Substitutions in an antibody Fv against a phosphotyrosine protein phosphatase I domain-containing protein

Target, from Actinomycetota: MTEPREIVVVCYGNICRSPMGEVLLQRALDERLGEGAILVTSAGIGADDGRPPSQGTIKAMAARGIDLRFTRSTYLTAAHAARAWRLYCMEQYQMDRVRALLDEHPERVMLLDGEEVPDPIGSGQQIYDEVALQIERLLPAVVDDIARAISAEEAPV

Starting Fv, numbered sequentially along each chain: VH: EVHLVESGGGLVQPGRSLRLSCAASGFFLTPYKMHWVRQAPGKGLEWVSDIDKAGRHTGYADSVKGRFTVSRDNAKNSLYLQMNSLRGEDTAIYYCAKAGSNPRTPIGYVMAVWGQGTTVTVSS VL: DIQMTQSPILLSASVGDRVTITCRASQSISSYLNWYQQRTNGSPRLLIYAASNLFSGVPSRFSGSGSGTDFTLTINSLQPDDEADYYCQQDLEDNSYTFGAGTRLEIK

Folding the sequences together gives this model.
Amino acid sequence: MTEPREIVVVCYGNICRSPMGEVLLQRALDERLGEGAILVTSAGIGADDGRPPSQGTIKAMAARGIDLRFTRSTYLTAAHAARAWRLYCMEQYQMDRVRALLDEHPERVMLLDGEEVPDPIGSGQQIYDEVALQIERLLPAVVDDIARAISAEEAPV
Amino acid sequence: EVHLVESGGGLVQPGRSLRLSCAASGFFLTPYKMHWVRQAPGKGLEWVSDIDKAGRHTGYADSVKGRFTVSRDNAKNSLYLQMNSLRGEDTAIYYCAKAGSNPRTPIGYVMAVWGQGTTVTVSS
Amino acid sequence: DIQMTQSPILLSASVGDRVTITCRASQSISSYLNWYQQRTNGSPRLLIYAASNLFSGVPSRFSGSGSGTDFTLTINSLQPDDEADYYCQQDLEDNSYTFGAGTRLEIK
Repeated sequence: MTEPREIVVVCYGNICRSPMGEVLLQRALDERLGEGAILVTSAGIGADDGRPPSQGTIKAMAARGIDLRFTRSTYLTAAHAARAWRLYCMEQYQMDRVRALLDEHPERVMLLDGEEVPDPIGSGQQIYDEVALQIERLLPAVVDDIARAISAEEAPV
Repeated sequence: EVHLVESGGGLVQPGRSLRLSCAASGFFLTPYKMHWVRQAPGKGLEWVSDIDKAGRHTGYADSVKGRFTVSRDNAKNSLYLQMNSLRGEDTAIYYCAKAGSNPRTPIGYVMAVWGQGTTVTVSS
Repeated sequence: DIQMTQSPILLSASVGDRVTITCRASQSISSYLNWYQQRTNGSPRLLIYAASNLFSGVPSRFSGSGSGTDFTLTINSLQPDDEADYYCQQDLEDNSYTFGAGTRLEIK
């Protein structure tokens, strides 16, 4: 049994957007490819390690039956980024910063289906809920692309 | 059918070490937080440790902090507990447990699936 | 740490009875309270999560109620297989999953 491919969802602080992206993408990939076929984690380019998600994020995910209370933020290191099979960033500048950390294959750093997801920090719950809906809308195309890429890698001659 | 099987228990002298293993079958550990829980003879349940799905964030009960180390190997579908500087009060049945929280089964951090347990006896 | 106090410690009842087991937290834990069953020589089994939600595959004669500090597990129409130890457990705080001391339920 080999280690599963790791996908890292990246935002700035790893307390608002990327925790949502992590759990929603994990659920979608588990459904498409089987439970645990891909490990999805999240990190932030400016995160403090060990912080809980924002209340807006916790509430948005709780409305979807997902309990994030014990999720903790992770700082994105160069070693973590290098280990990832793919990274999905919330904003272009984040993608540019992560690509600059990589020695090889910067093309594996992307946006979610080419779209930026705005930062809800400092906003009311409605904005957090809109971010969650946006991520959910983007995920079918992201999951299809991931499935195709894996098939291409595992299709030998 | 989901199964967790603990192993590595036994009789050891105080101050010695043991390593417990927990192997999962019928499911992948990868998306789940995992727990260790123990039960001393004739006593109730005591939470010991947990570890997140990536192995980055761990927690320990005060009674074992600094002596026990939890780890996981998702490629081997296994959870481990390294127990150092064992004491008599560590004598217990040790269970591993899968948290229920997964986007497909969103029941939080409750211990939804339990292993059969492995017995550790610390005695001179 | 949050202390969980169960009562009674020992409960004796007959098949068909309605029984209740209580659990009190030393501080408010909202609804973050779970109930487990452990039969003799068996592993723990989840019954109720988040105070009142019945876990999949658990008979509907089991129910949970309460919030804040006071919680109750109820078994309606007690069956022979319900002879077990019962534990409450809080998960309000990460890395502090405190269990009650347990209630032994014996069938007369």

All structures and effects on binding described here are computed predictions, not measurements.

1. When heavy-chain F28D and Y109F are introduced, the predicted complex is much weaker. In the starting design, F28 in CDR-H1 lies against target M1 and G36. Y109 in CDR-H3 rests on target D67, R69 and F70 and hydrogen-bonds to their backbone, which phenylalanine's side chain cannot do. The variant has no reliable placement on the target, and the blame cannot be divided between the substitutions.

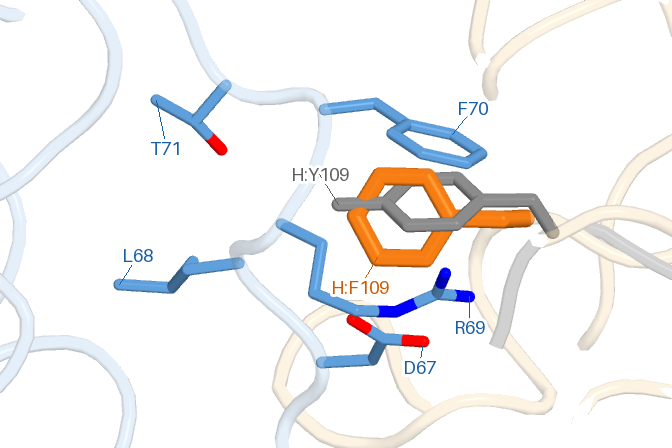
Heavy-chain Y109F, overlaid on the earlier pose beside target D67 to T71, with the old side chain gray, the new one orange and target residues blue. These views use one predicted model apiece and draw its polar contacts as dashes; some don't hold up in repeat predictions, and the text doesn't count them.

2. It would seem that light-chain L92G and D94E, in CDR-L3, leave predicted affinity higher. L92 made a backbone hydrogen bond to target R69, whereas glycine only grazes R69 and F70. E94 keeps the aspartate's contact with target F70 and adds a salt bridge to R72. Its extra reach plausibly helps, though neither substitution is tested alone. Both are carried forward.

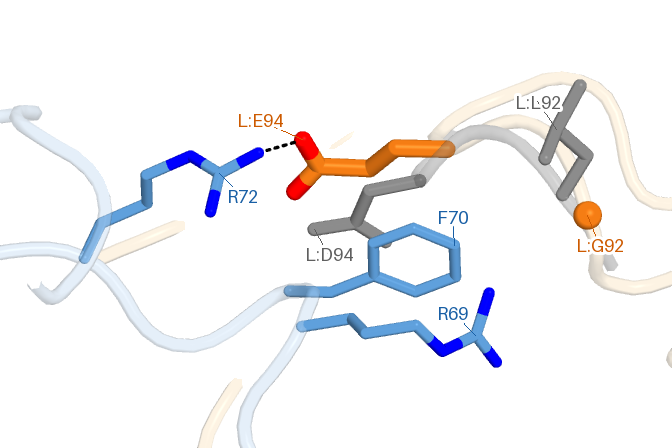
Light-chain D94E and L92G with target R69, F70 and R72.

3. Once heavy-chain N102E is introduced, the modelled interaction strengthens, and the substitution is kept. In the best design so far, this CDR-H3 asparagine only brushes target E35, and the glutamate finds no lasting partner. Elsewhere, heavy-chain K53 gains a hydrogen bond to target Q26, while P103 leaves target R27. These contacts do not clearly explain the gain.

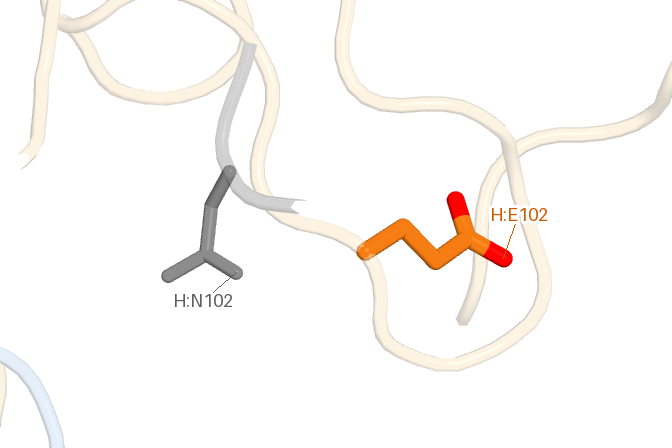
Heavy-chain N102E, with the old binder overlaid on the new pose and no target residue near enough to draw.

4. Put simply, heavy-chain P103L is predicted to make the binder stick more tightly. The CDR-H3 proline had no persistent contact, but leucine settles against V23, Q26 and R27 on a target helix, probably burying nonpolar surface. Heavy-chain R56 also gains a salt bridge to target E6 and a hydrogen bond to H80, while heavy-chain F28, P31 and K53 lose some packing. L103 is retained.

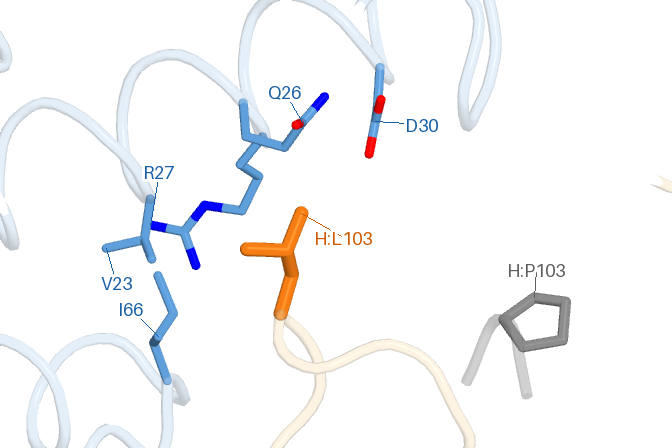
Heavy-chain P103L, with the old binder overlaid on the new pose, beside target V23, Q26, R27, D30 and I66.

5. The binder is altered by light-chain D91W and Y97F, and its predicted grip is greatly loosened. In CDR-L3, D91 made a backbone hydrogen bond to target R69, and Y97 lay against target F70. Tryptophan merely skims D67, R69 and F70, and F97 loses steady contact. Heavy-chain Y109 also lets go of target R69, and R56 loses its bridge to target E6. The bulky indole may displace the binder, but the missing hydroxyl could also matter. Neither substitution is kept.

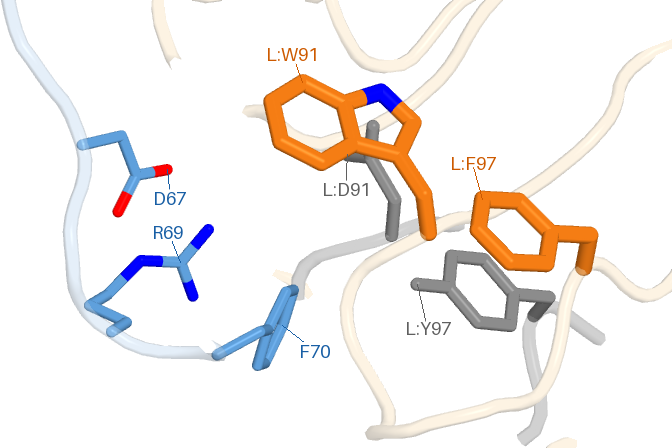
Light-chain D91W and Y97F with target D67, R69 and F70.

6. With heavy-chain G108S, the modelled complex is far weaker, so glycine stays. Neither residue makes sustained contact with the target from this CDR-H3 position. Yet neighboring Y109 loses its hydrogen bond to the target R69 backbone, and heavy-chain R56 loses its bridge to target E6 and its packing against H80. The effect looks indirect, perhaps a change in loop shape in this particular sequence.

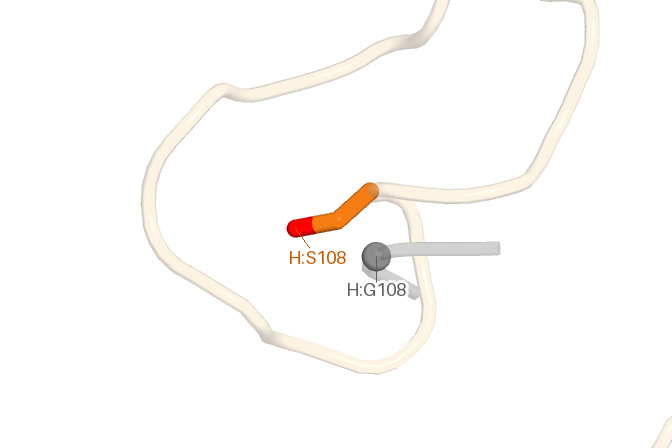
Heavy-chain G108S, with no target residue near enough to draw.

7. Heavy-chain T105L appears to leave predicted affinity about where it was. This CDR-H3 threonine hydrogen-bonds to the backbone of target G65, I66 and D67. Leucine keeps only the backbone-to-backbone bond with G65, but lies against all of these residues and A62. Heavy-chain E102 also gains a backbone bond to target D67. The gains seem to offset the lost hydroxyl, and the best design so far stands.

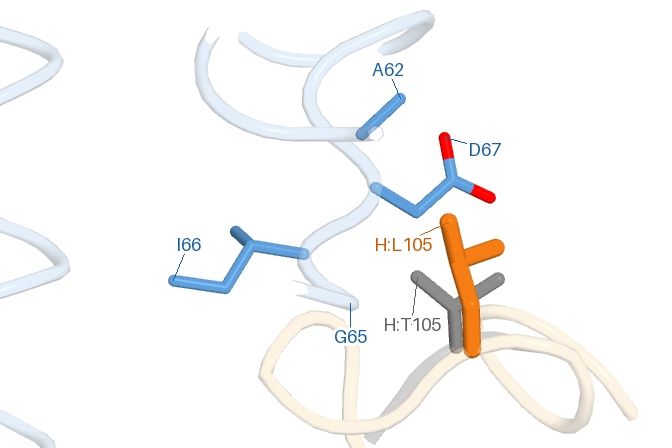
Heavy-chain T105L with target A62, G65, I66 and D67.

8. Once heavy-chain Y109T is in place, the computed interaction weakens sharply. Threonine still touches target F70, but gives up the tyrosine's packing against D67 and R69 and its hydrogen bonds to that loop's backbone. A hydroxyl on so short a side chain probably cannot reach. Together with step 1, this suggests that the site favors a ring tipped with a hydroxyl, and Y109 remains.

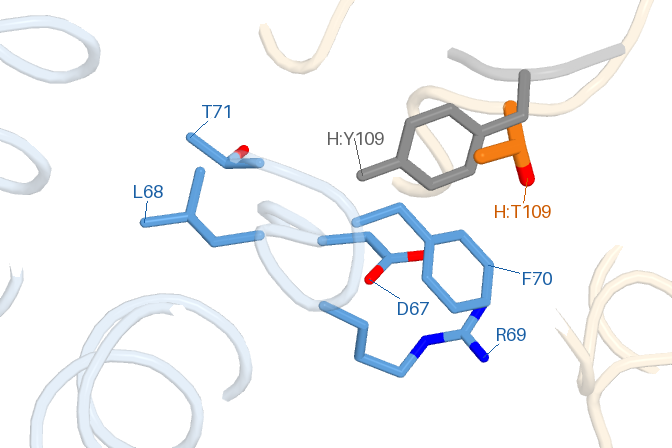
Heavy-chain Y109T with target D67, L68, R69, F70 and T71.

9. Heavy-chain R56S and light-chain Y97R together are predicted to make the binder stick much less tightly. R56, in CDR-H2, forms a salt bridge with target E6 and both packs against and hydrogen-bonds to H80, despite the like charge of target R83 nearby. Serine does little more than graze target T74. R97 still contacts target F70, as the tyrosine did. Losing R56 is the more visible explanation, though it is not isolated, and both substitutions are dropped.

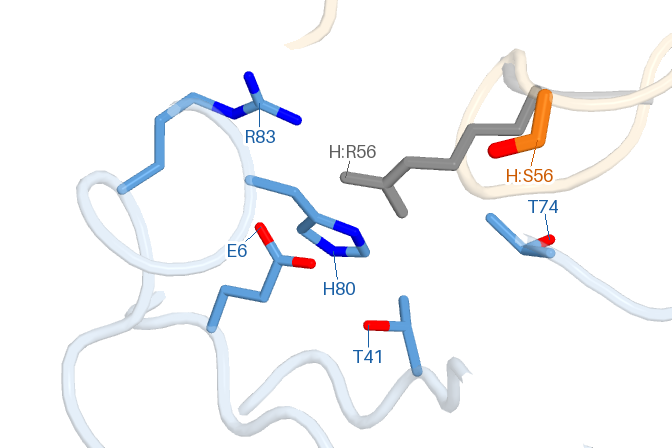
Heavy-chain R56S with target E6, T41, T74, H80 and R83.

10. Heavy-chain H57Y alters CDR-H2, and the modelled grip is loosened. Histidine rests on target R72 and hydrogen-bonds to T74 and to the backbone of R72 and S73. Tyrosine keeps the R72 packing and S73 bond and reaches target G50, but gives up the other bonds. Adjacent heavy-chain R56 shifts from target E6 and H80 to T74. The larger ring may push the loop out of position, so histidine stays.

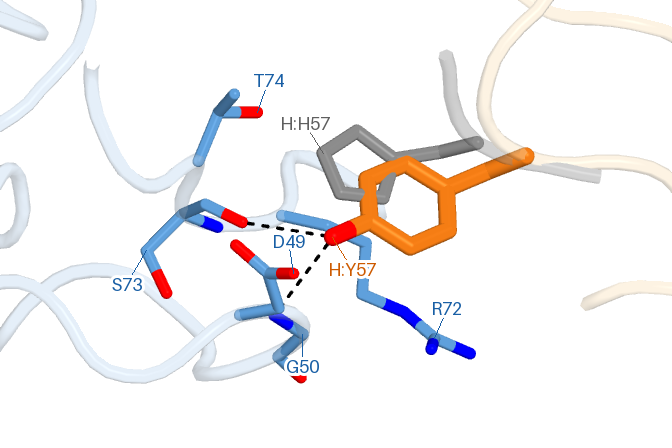
Heavy-chain H57Y with target D49, G50, R72, S73 and T74.

11. When light-chain Y32Q is introduced into CDR-L1, the predicted complex is weaker. Tyrosine both hydrogen-bonds to target R69 and lies against it, while glutamine keeps only the hydrogen bond. Heavy-chain T105 picks up contact with target I66, apparently without compensating. An aromatic face suits arginine's flat, charged end, which may be why tyrosine does better. Y32 is retained.

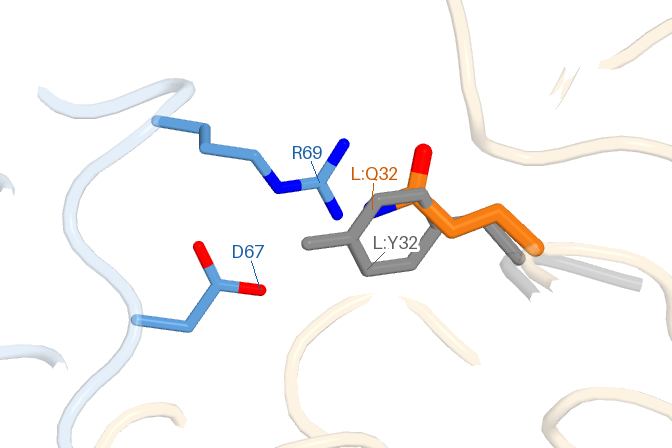
Light-chain Y32Q with target D67 and R69.

12. It would seem that heavy-chain F28T, T105L and G108S together raise predicted affinity. Position 28 trades target M1 for G36, L105 covers target A62 and G65 to D67 as in step 7, and S108 now touches target D67. Heavy-chain E102 gains contact with target V23 and a backbone bond to D67, and L103 reaches target I66. Alone, T105L was neutral and G108S very harmful, so the CDR-H3 residues may accommodate each other, although F28T's share is unknown. All three are carried forward.

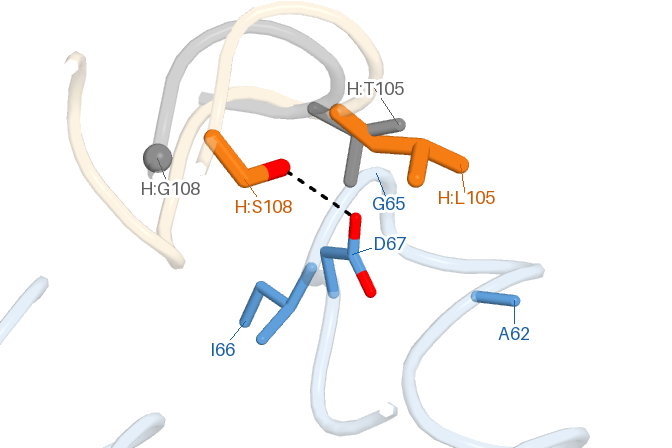
Heavy-chain T105L and G108S with target A62, G65, I66 and D67.

13. With heavy-chain L105I, the modelled interaction persists essentially unaltered. Isoleucine covers the same target residues, A62, G65, I66 and D67, and keeps the backbone bond to G65. The patch seems indifferent to where the side chain branches, and leucine stays.

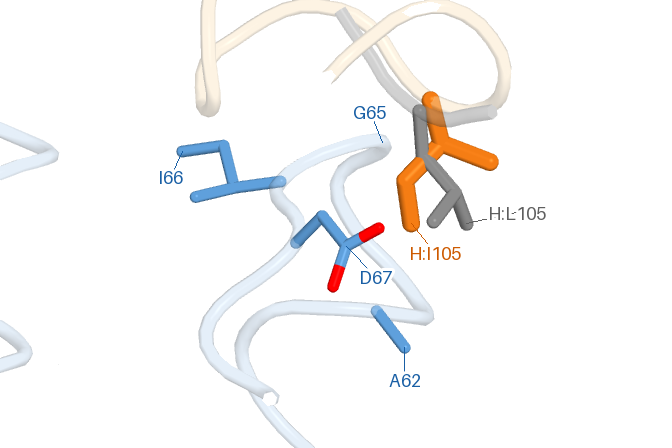
Heavy-chain L105I with target A62, G65, I66 and D67.

14. Put simply, heavy-chain A54D with light-chain Y97P is expected to make the binder stick far less tightly. A54 in CDR-H2 only lightly meets target L39 and T41, while Y97 rests against target F70. The variant cannot be placed with confidence, so its contacts are unknown. A charge beside L39 could be costly, as could a proline that removes the ring and constrains CDR-L3. Neither is kept.

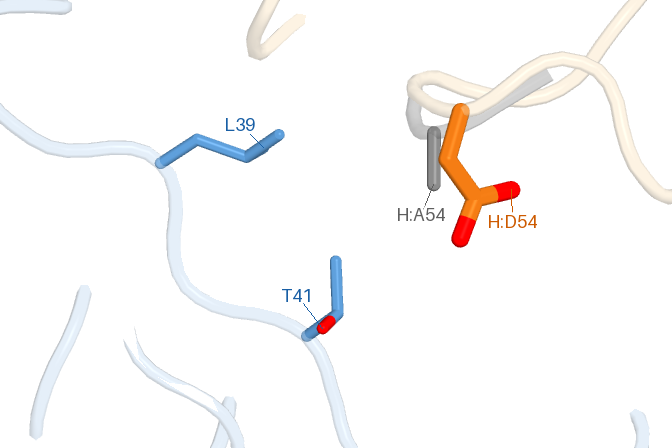
Heavy-chain A54D with target L39 and T41.

The best design overall comes from step 12 and carries heavy-chain F28T, N102E, P103L, T105L and G108S with light-chain L92G and D94E. It is predicted to bind far better than the start, with a confidently modelled interface.

Its sequence: VH: EVHLVESGGGLVQPGRSLRLSCAASGFTLTPYKMHWVRQAPGKGLEWVSDIDKAGRHTGYADSVKGRFTVSRDNAKNSLYLQMNSLRGEDTAIYYCAKAGSELRLPISYVMAVWGQGTTVTVSS VL: DIQMTQSPILLSASVGDRVTITCRASQSISSYLNWYQQRTNGSPRLLIYAASNLFSGVPSRFSGSGSGTDFTLTINSLQPDDEADYYCQQDGEENSYTFGAGTRLEIK

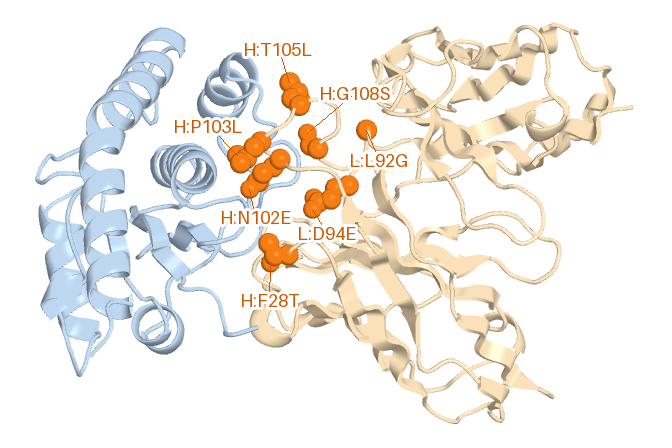
The whole final complex, with the target pale blue, the binder pale orange and side chains that differ from the start as orange spheres.

The predictions favor a binder that holds the target loop from G65 to T74. Heavy-chain 109 wants a tyrosine to reach the backbone of target D67, R69 and F70, light-chain 32 a tyrosine against target R69, and heavy-chain 57 a histidine beside target R72 to T74. Leucine at heavy-chain 103 suits the target helix around V23. Leucine or isoleucine serves at heavy-chain 105, with S108 favored only in the company of L105 and T28. Heavy-chain E102 is preferred to asparagine for reasons that remain unclear.

The favored designs also pair light-chain E94 with target R72 and heavy-chain R56 with target E6, and keep light-chain D91 and Y97 beside target R69 and F70, though these were only changed alongside other positions. The predictions argue against shortening heavy-chain Y109, enlarging heavy-chain H57, removing the ring of light-chain Y32, or introducing heavy-chain S108 on its own.